# Nanobody replacements at the surface of a cupin

Target cupin sequence: MIKVINFKEKLNKVKDHWSPKIIADFNNHDIKLVKVKGEFILHKHDKTDEVFIILEGVLKIKFKDKIQIINKGEMIVIPHGENHKPFCDEECKILIIERKNTFNTGNEFNDLTSPNDIWI

Starting nanobody (VHH) sequence: QVQLVESGGGVVQPGRSLRLSCAASGFTFSSYAMGWYRQAPGKQRELVAYISGSEDITRYADSVKGRFTISRDNSKNTMYLQMNSLKPEDTAVYYCARINGWYNAVQYWGQGTQVTVSS

Predicted structure:
């Protein structure tokens, strides 16, 4: 069934920070929403690019030699293999587009398995 | 300062139960997913059980499904692992972990508590 997705309605269902939830898929990609506050660990996707679109708040991303600031209504594409560390002072609401079944590596000595396929 | 302190480990006979606790401090506990990991001698550390910050999502390693139950009390900043029907294969150091669910990454580890299951 084709239906319009309202981001505010879906964001009200996102209760945790740093826990993306799928709101739609298209082709071999997921569209996700996440709320974040504070600092995230350095990470990269070895095989897939990510799109971050800022719906509310301001996201900062530390790369190796620079910090990029992404304001509400802006987007950034993080190329695969690019180390980055997202952070924000106040709660930020982000739309993510990425390939299905993407796993990140933030700690090389850990063999982590956690849910990345939660729909709302 | 983020701190995770495990307790409740010990030596038990096969078929018995243990309950592990993880006391958390230095962060907003209910905002983060948490997990129990274990490391047996000569093996890599592995996820045993996962629980979301909102408590509505849990996940278990296949080897412990039906025997172990993860829970949390957000008012006490404490996570638990109820371990029933313990087997010698469950012998390991058990670690409390704060997980970032976006990246399947552990940001902070506890010191670990030893669980030994032997006859």
């Amino acid at each position: 069934m084709i239906k319009v997705i309202n981001f505010k309605e879906k964001l009200n269902k996102v209760k945790d920070h740093w826990s993306p939830k799928i709101i739609a898929d298209f082709n071999n990609h997921d569209i996700k929403l996440v709320k974040v506050k504070g600092e995230f660990i350095l990470h990269k996707h070895d095989k897939t690019d990510e799109v971050f679109i800022i719906l509310e708040g301001v996201l900062k991303i530390k790369f190796k030699d620079k910090i990029q600031i992404i304001n509400k209504g802006e987007m950034i594409v993080i190329p695969h293999g690019e180390n980055h560390k997202p952070f924000c002072d106040e709660e930020c609401k982000i739309l993510i587009i990425e390939r299905k079944n993407t796993f990140n590596t933030g700690n090389e000595f850990n063999d982590l398995t956690s849910p990345n396929d939660i729909w709302i | 300062q983020v701190q995770l302190v495990e307790s409740g480990g010990g030596v038990v006979q096969p078929g018995r139960s243990l309950r592990l606790s993880c006391a958390a401090s230095g962060f907003t506990f209910s905002s983060y997913a948490m997990g129990w990991y274990r490391q047996a001698p000569g093996k890599q550390r592995e996820l045993v059980a996962y629980i979301s910050g909102s408590e509505d999502i849990t996940r278990y390693a296949d080897s412990v499904k039906g025997r172990f139950t993860i829970s949390r009390d957000n008012s006490k900043n404490t996570m638990y692992l109820q371990m029933n029907s313990l087997k010698p294969e469950d012998t390991a150091v058990y670690y409390c972990a704060r997980i970032n669910g976006w990246y399947n990454a552990v940001q902070y580890w506890g010191q670990g508590t030893q669980v030994t299951v032997s006859s």

The site combined a hydrophobic patch on the cupin's strands (Val34, Val36, Phe52, Ile94 and Ile96) with loops around Trp18, Phe40 and Pro115. In the starting model, the nanobody's CDR3 laid Trp102 against that patch, CDR2 reached target Asp16, Pro115 and Ile118, and the framework met target Leu112. Numbering is sequential along each chain and follows no antibody scheme.

No experiments stand behind these structures or binding outcomes; all are predictions. Each variant was built on the current lead and compared with it, and every replacement was in the nanobody.

## Tyrosine 50 to aspartate, isoleucine 57 to valine, arginine 59 to leucine, tyrosine 103 to phenylalanine

This variant ranked worse than the starting design, which remained the lead. The three original CDR2 residues had all rested on target Pro115, while Tyr103 in CDR3 lay against target Phe40 and His43. The variant could not be placed reliably, so a loss of packing around the proline is only a possible explanation.

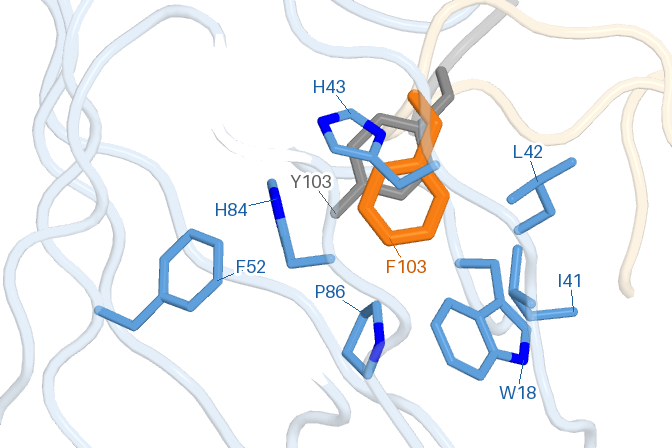
Tyrosine 103 to phenylalanine near target Trp18, Leu42 and His43, with the old side chain gray, the new one orange and target residues blue. These views use one predicted model apiece and draw its polar contacts as dashes; the text follows the consensus of the predictions, so the two can differ.

## Serine 52 to aspartate

Computed binding went up, and this CDR2 replacement was carried forward. Serine had only grazed target Asp16, and aspartate put a second negative charge beside it, which does not explain a gain. Nearby target Lys21 may have compensated. The nanobody also shifted, bringing its Arg45 and Trp109 onto target Leu112 and its Tyr50 onto target Ile118, while its Ser54 lost a backbone hydrogen bond to Asp16.

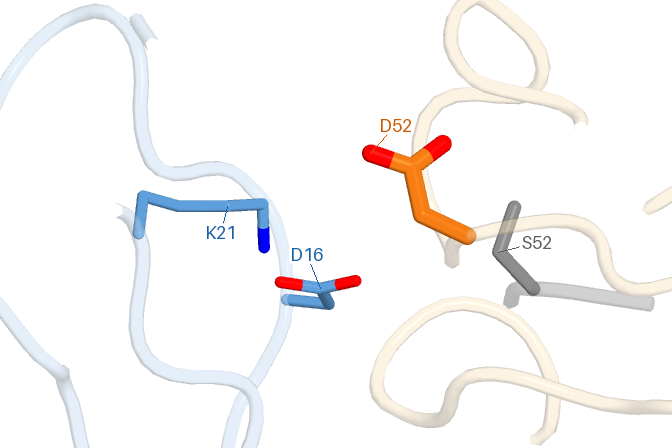
Serine 52 to aspartate beside target Asp16 and Lys21.

## Arginine 98 to lysine

The replacement was predicted to be neutral and was not kept. Arg98 in CDR3 had no stable partner on the target, and lysine only brushed target Glu39. Exchanging one positive side chain for another at the margin of the site apparently mattered little.

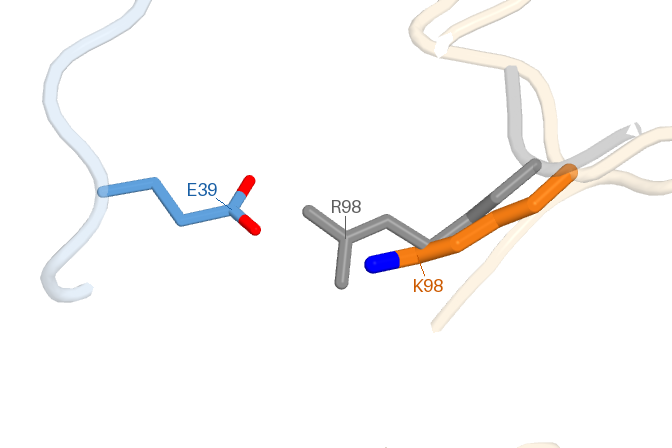
Arginine 98 to lysine near target Glu39.

## Aspartate 52 to tyrosine

The modelled interaction got weaker, so aspartate stayed. Tyrosine reached target Asp16, Lys21, Pro115 and Ile118 and hydrogen bonded to the Pro115 backbone. However, the nanobody moved, taking its Tyr37 and Arg45 off target Leu112 and its Tyr50 off target Ile118. The bulky ring seems to have won local contacts at the expense of the wider fit.

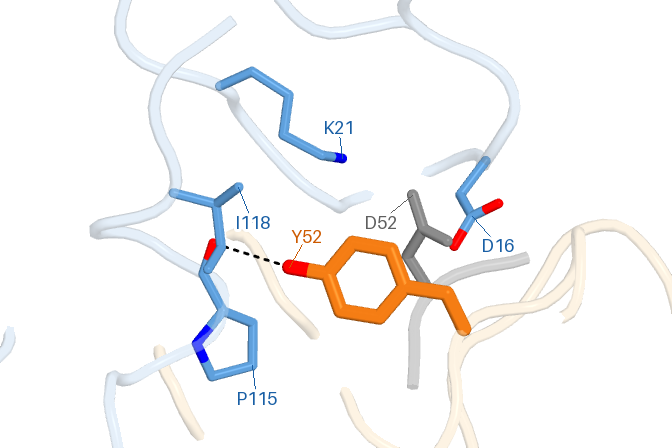
Aspartate 52 to tyrosine among target Asp16, Lys21, Pro115 and Ile118.

## Serine 54 to glycine, glycine 101 to proline, alanine 105 to valine, glutamine 107 to lysine

Together these were predicted to be beneficial, and the variant became the current lead. In CDR3, Pro101 settled against target Ser19, whereas glycine had made a backbone hydrogen bond with target Trp18. Nanobody Tyr50 also gained a hydrogen bond to Ser19. Gly54 eased away from target Lys15, Val105 had no lasting contact, and Lys107 only skimmed target Glu39 and Phe40. Proline may have stiffened CDR3 in a useful shape, but its contribution was not isolated.

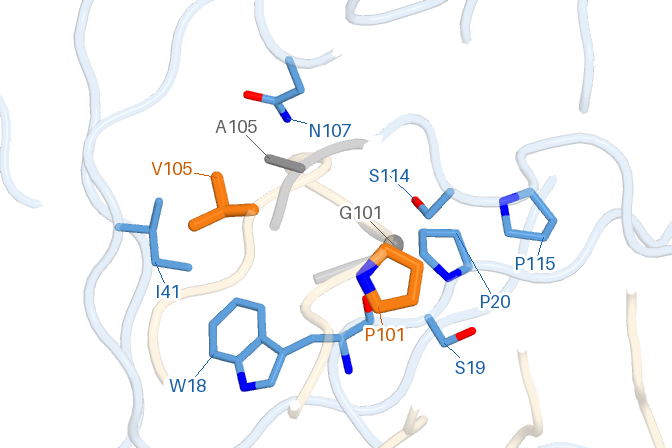
Glycine 101 to proline and alanine 105 to valine, with target Trp18, Ser19, Pro20 and Ser114.

## Alanine 33 to leucine

This CDR1 replacement was predicted to be deleterious and was dropped. Alanine had lightly touched target Asp16, and leucine added only glancing contacts with target Ser19, Pro115 and Ile118. The nanobody repositioned, gaining a salt bridge from its Asp56 to target Lys15 but losing the Tyr50 bond to target Ser19 and the packing of its Tyr37 and Arg59. There was probably too little room for a larger side chain.

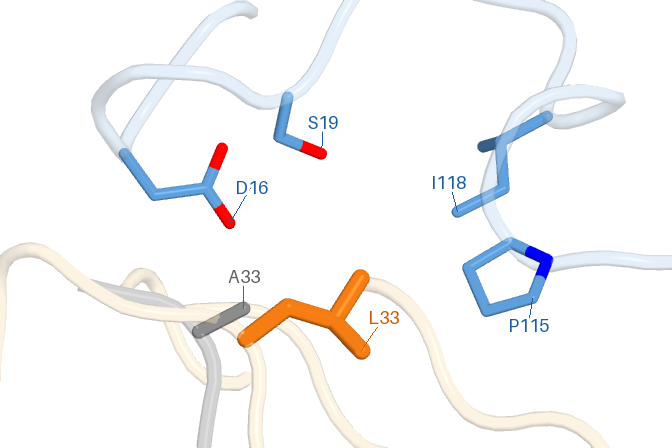
Alanine 33 to leucine near target Asp16, Ser19, Pro115 and Ile118.

## Serine 31 to aspartate, tyrosine 32 to phenylalanine, glutamate 55 to glycine, lysine 107 to glutamine

The combination ranked better and took over as the current lead. In CDR1, Asp31 kept serine's packing and backbone hydrogen bond with target His17, and Phe32 remained peripheral. Position 55 had no stable contact before or after, while the restored Gln107 leaned on target Phe40. Elsewhere, nanobody Asp56 formed a salt bridge with target Lys15, Asn100 met target Phe40, and Trp102 reached target Lys44. The benefit may have come from these indirect adjustments, and no single replacement can claim it.

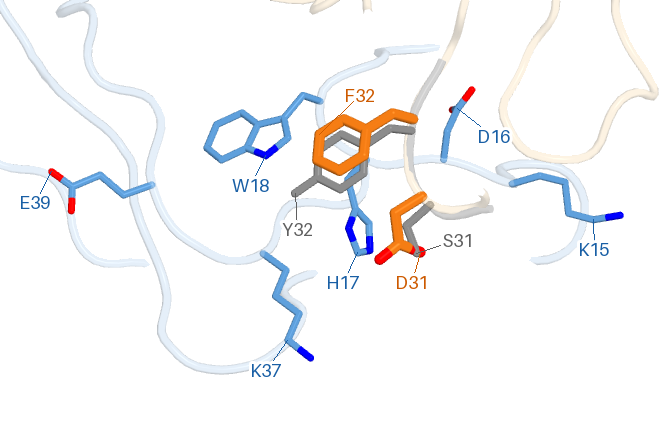
Serine 31 to aspartate and tyrosine 32 to phenylalanine, with target Asp16, His17, Trp18 and Lys37.

## Aspartate 52 to serine

Computed binding fell sharply with this reversion, and aspartate was retained. Serine removed the like-charge pairing with target Asp16, yet nanobody Asp56 lost its salt bridge and Trp102 lost contact with target Lys44 and Pro86. Since aspartate outranked both serine and tyrosine, it may help position the surrounding loops, although its direct contacts do not show how.

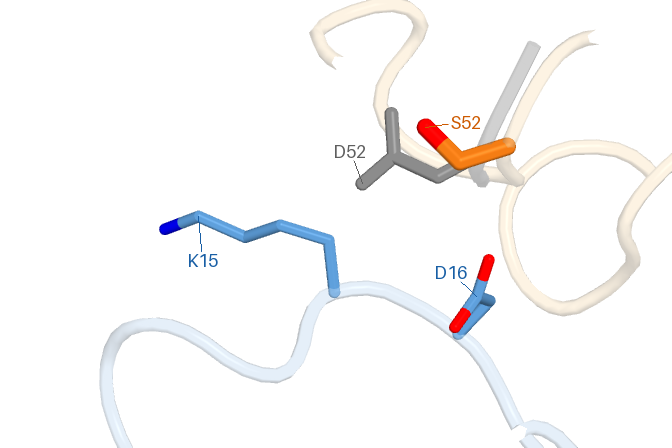
Aspartate 52 to serine beside target Lys15 and Asp16.

## Phenylalanine 29 to isoleucine, aspartate 31 to serine, alanine 33 to lysine, proline 101 to serine

This set was predicted to be severely damaging and was discarded. Phe29 had made no stable target contact, while Asp31, Ala33 and Pro101 lay along the target loop from Asp16 to Ser19. No dependable complex emerged. Crowding at position 33 would agree with the leucine result, but a looser CDR3 is also plausible.

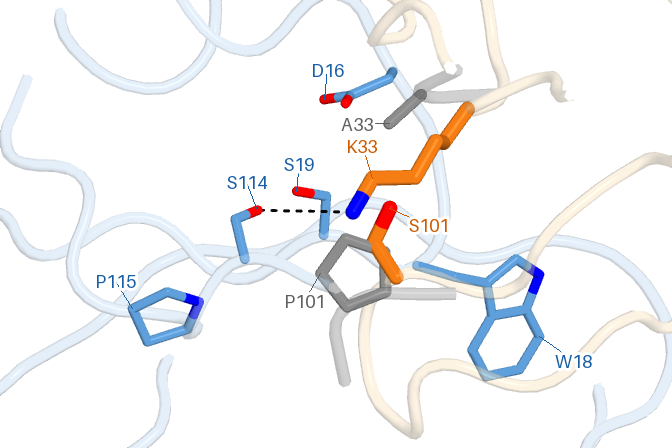
Proline 101 to serine and alanine 33 to lysine, with target Asp16, Trp18 and Ser19.

## Glycine 53 to tyrosine, isoleucine 57 to leucine, arginine 59 to tyrosine, proline 101 to histidine

The variant ranked far worse, leaving the lead unchanged. The Gly53 backbone had hydrogen bonded to target Asp16, and the other three residues had covered target Ile118, Pro115 and Ser19, respectively. The new rings may have been too bulky for these close approaches, though the modelled arrangement was too uncertain to tell.

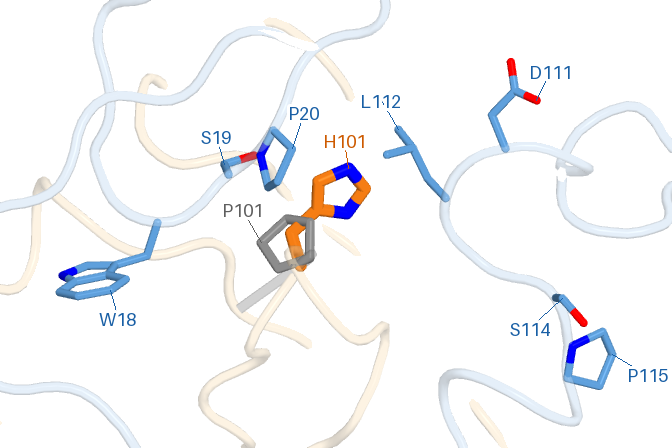
Proline 101 to histidine near target Trp18, Ser19 and Pro20.

## Aspartate 31 to arginine

This replacement alone made the modelled interaction much weaker, and it was rejected. Asp31 had sat against target His17, backbone bonded to backbone, whereas the arginine variant found no convincing placement. Serine had supported the same contacts, so they did not require a negative charge. Arginine's length, or its positive charge near target Lys37, may have been the problem.

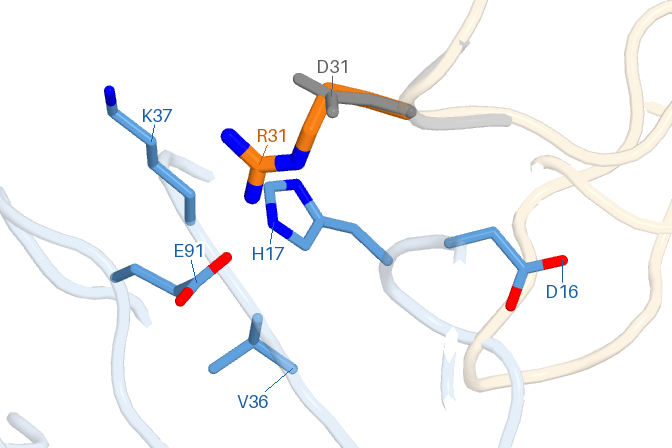
Aspartate 31 to arginine, overlaid on the earlier design's pose, with target Asp16, His17 and Lys37.

## Aspartate 31 to threonine, glycine 53 to lysine, proline 101 to arginine, tryptophan 102 to isoleucine

These replacements were predicted to be strongly deleterious, and none was kept. Trp102 had spanned target Pro20, Val34, Val36, Phe52 and Ile96 while pairing its backbone with target Trp18. Isoleucine is hydrophobic but probably too small to cover that surface. The other replacements all altered residues touching the target's Asp16 to Ser19 loop, and without a trustworthy structure the cause stayed open.

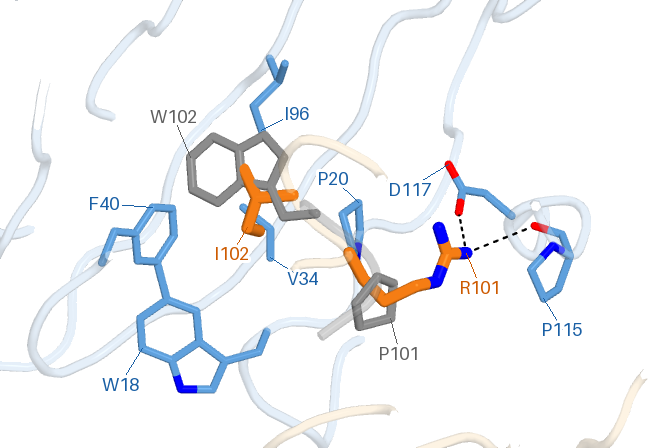
Tryptophan 102 to isoleucine and proline 101 to arginine, with target Trp18, Pro20, Val34 and Ile96.

## Aspartate 52 to tryptophan, aspartate 56 to tyrosine, asparagine 100 to aspartate, tyrosine 103 to threonine

Computed binding went down steeply, and the current lead stood. Asp52 had sat near target Asp16, Asp56 had paired with target Lys15, and both Asn100 and Tyr103 had lain against target Trp18 and Phe40. The new contacts could not be established. Likely costs included losing both CDR2 carboxylates and offering the target's aromatic rings a charge and a short side chain.

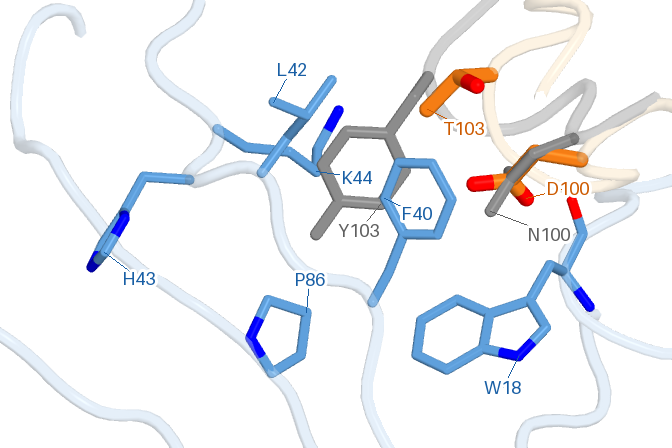
Tyrosine 103 to threonine and asparagine 100 to aspartate, overlaid on the earlier design's pose, with target Trp18, Phe40 and Leu42.

## Glycine 54 to serine, isoleucine 57 to leucine, arginine 59 to serine, tyrosine 103 to leucine

Ranking far below the current lead, this variant was set aside. Tyr103 had contacted target Trp18, Phe40, Leu42 and Lys44 and hydrogen bonded to the Leu42 backbone. Leucine, with neither ring nor hydroxyl, met target Ile41 and His43 in a shifted complex. Ser54 touched target Lys15 and Leu57 still covered target Ile118, but Ser59 fell short of target Pro115 and the nanobody's Asp56 salt bridge disappeared. Positions 103 and 59 looked the likeliest causes.

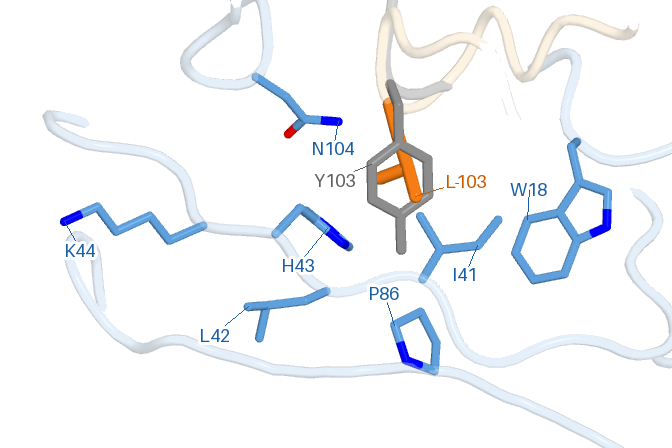
Tyrosine 103 to leucine among target Trp18, Ile41, Leu42, His43 and Lys44.

## Alanine 33 to leucine, tyrosine 50 to isoleucine, glycine 53 to serine, isoleucine 99 to leucine

The group was predicted to be highly damaging and went no further. Ile50 kept tyrosine's contact with target Pro115 but not with Ile118, and positions 33 and 99 still made only faint contacts. Ser53 added interactions with target Lys15 and Asp16, and nanobody Arg59 left target Pro115 for a salt bridge with Asp117. Nanobody Tyr37 stopped packing against target Leu112, as it had with Leu33 alone, suggesting that crowding contributed again.

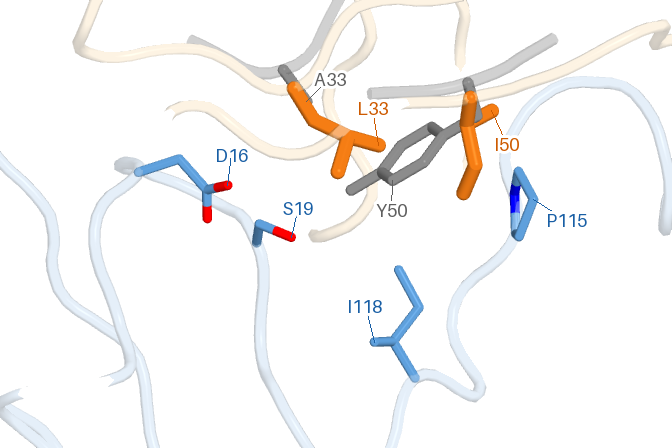
Tyrosine 50 to isoleucine and alanine 33 to leucine, with target Asp16, Ser19, Pro115 and Ile118.

## Tyrosine 50 to asparagine

The modelled interaction weakened greatly, so tyrosine was kept. Its ring had covered target Pro115 and Ile118, whereas the small, polar asparagine merely brushed target Leu112 and Ser114. The complex rearranged, costing nanobody Tyr37 its packing against target Leu112 and Trp102 its contacts with target Lys44 and Pro86. Tyr50 thus appeared to steady the interface well beyond its own neighbors.

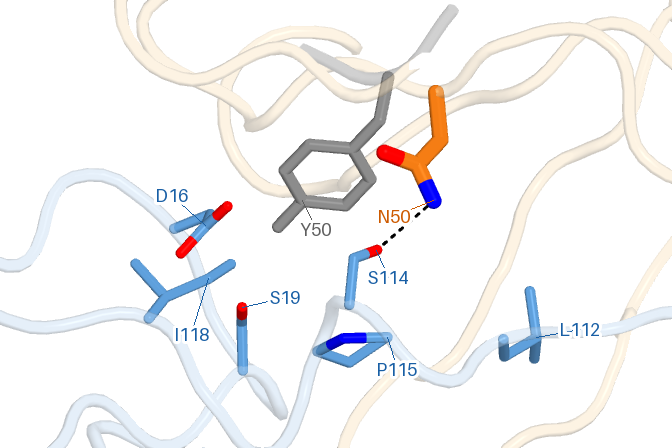
Tyrosine 50 to asparagine near target Leu112, Ser114, Pro115 and Ile118.

## Tyrosine 50 to phenylalanine, asparagine 100 to tryptophan, tryptophan 102 to methionine, asparagine 104 to tyrosine

A large drop in computed binding ruled this variant out. Nanobody Asn104 had hydrogen bonded to both the side chain and backbone of target Ser114, an arrangement tyrosine would struggle to copy. Methionine removed the broad ring from the hydrophobic patch, and Trp100 added bulk where asparagine had met target Trp18 and Phe40. The binding geometry was unresolved, and the milder change at position 50 could not be judged separately.

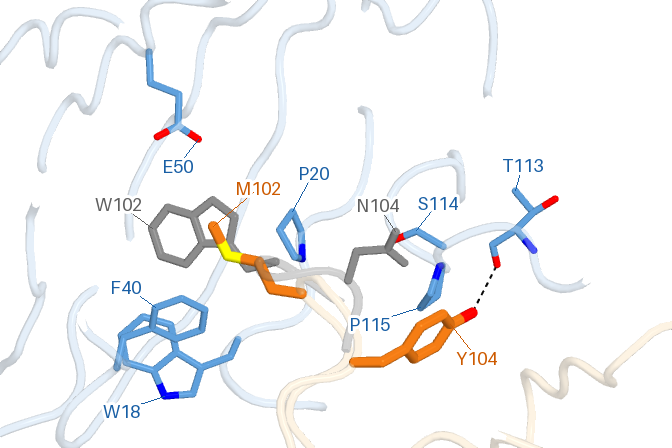
Tryptophan 102 to methionine and asparagine 104 to tyrosine, with target Trp18, Pro20, Thr113 and Ser114.

## Aspartate 31 to asparagine, glycine 53 to aspartate, tryptophan 102 to phenylalanine, asparagine 104 to threonine

This variant ranked much worse and was not adopted. It gave no credible bound structure, so explanations are tentative. Phenylalanine may have underfilled tryptophan's site, Asp53 may have repelled target Asp16 where glycine had bonded to it, and Thr104 may have missed target Ser114. Whether Asn31 could still meet target His17 was unclear.

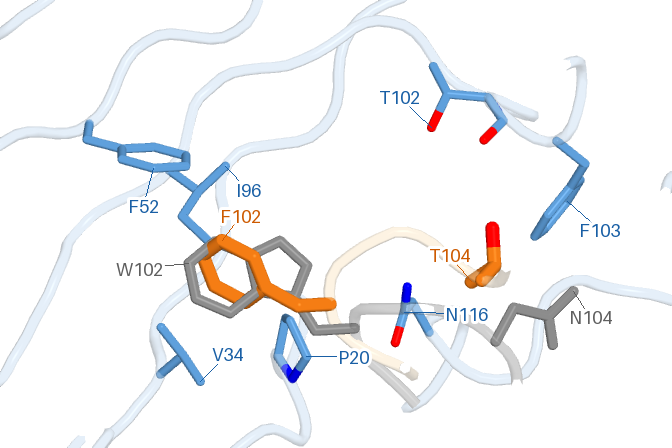
Tryptophan 102 to phenylalanine and asparagine 104 to threonine, with target Pro20, Val34, Phe52 and Ile96.

## The resulting design and what this cupin wants

Best-ranked sequence: QVQLVESGGGVVQPGRSLRLSCAASGFTFSDFAMGWYRQAPGKQRELVAYIDGGGDITRYADSVKGRFTISRDNSKNTMYLQMNSLKPEDTAVYYCARINPWYNVVQYWGQGTQVTVSS

This design ranked far better than the start and had a confidently predicted interface. It carried serine 31 to aspartate, tyrosine 32 to phenylalanine, serine 52 to aspartate, serine 54 to glycine, glutamate 55 to glycine, glycine 101 to proline and alanine 105 to valine. Position 107 had returned to glutamine.

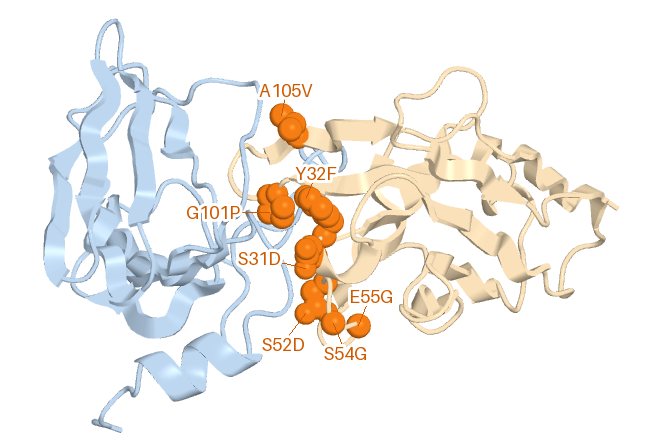
The whole final complex, with the target pale blue, the nanobody pale orange and side chains that differ from the start as orange spheres.

The predictions favor aromatic anchors on the nanobody: Tyr50 over target Pro115 and Ile118, Trp102 across the hydrophobic strands, and Tyr103 against target Trp18 and Phe40. Only Tyr50 was tested alone, so the case for the others rests on contacts and combined variants. Around them, the models favor aspartate at 52, a compact residue at 31 against target His17, Asp56 paired with target Lys15, Asn104 bonded to target Ser114, and framework packing against target Leu112. Proline at 101 was favored as part of a group.

The changes to avoid, on these predictions, are extra bulk at 33 or 52, serine at 52, arginine at 31, and smaller replacements for the anchors. New local contacts did not pay when the rest of the nanobody lost its fit.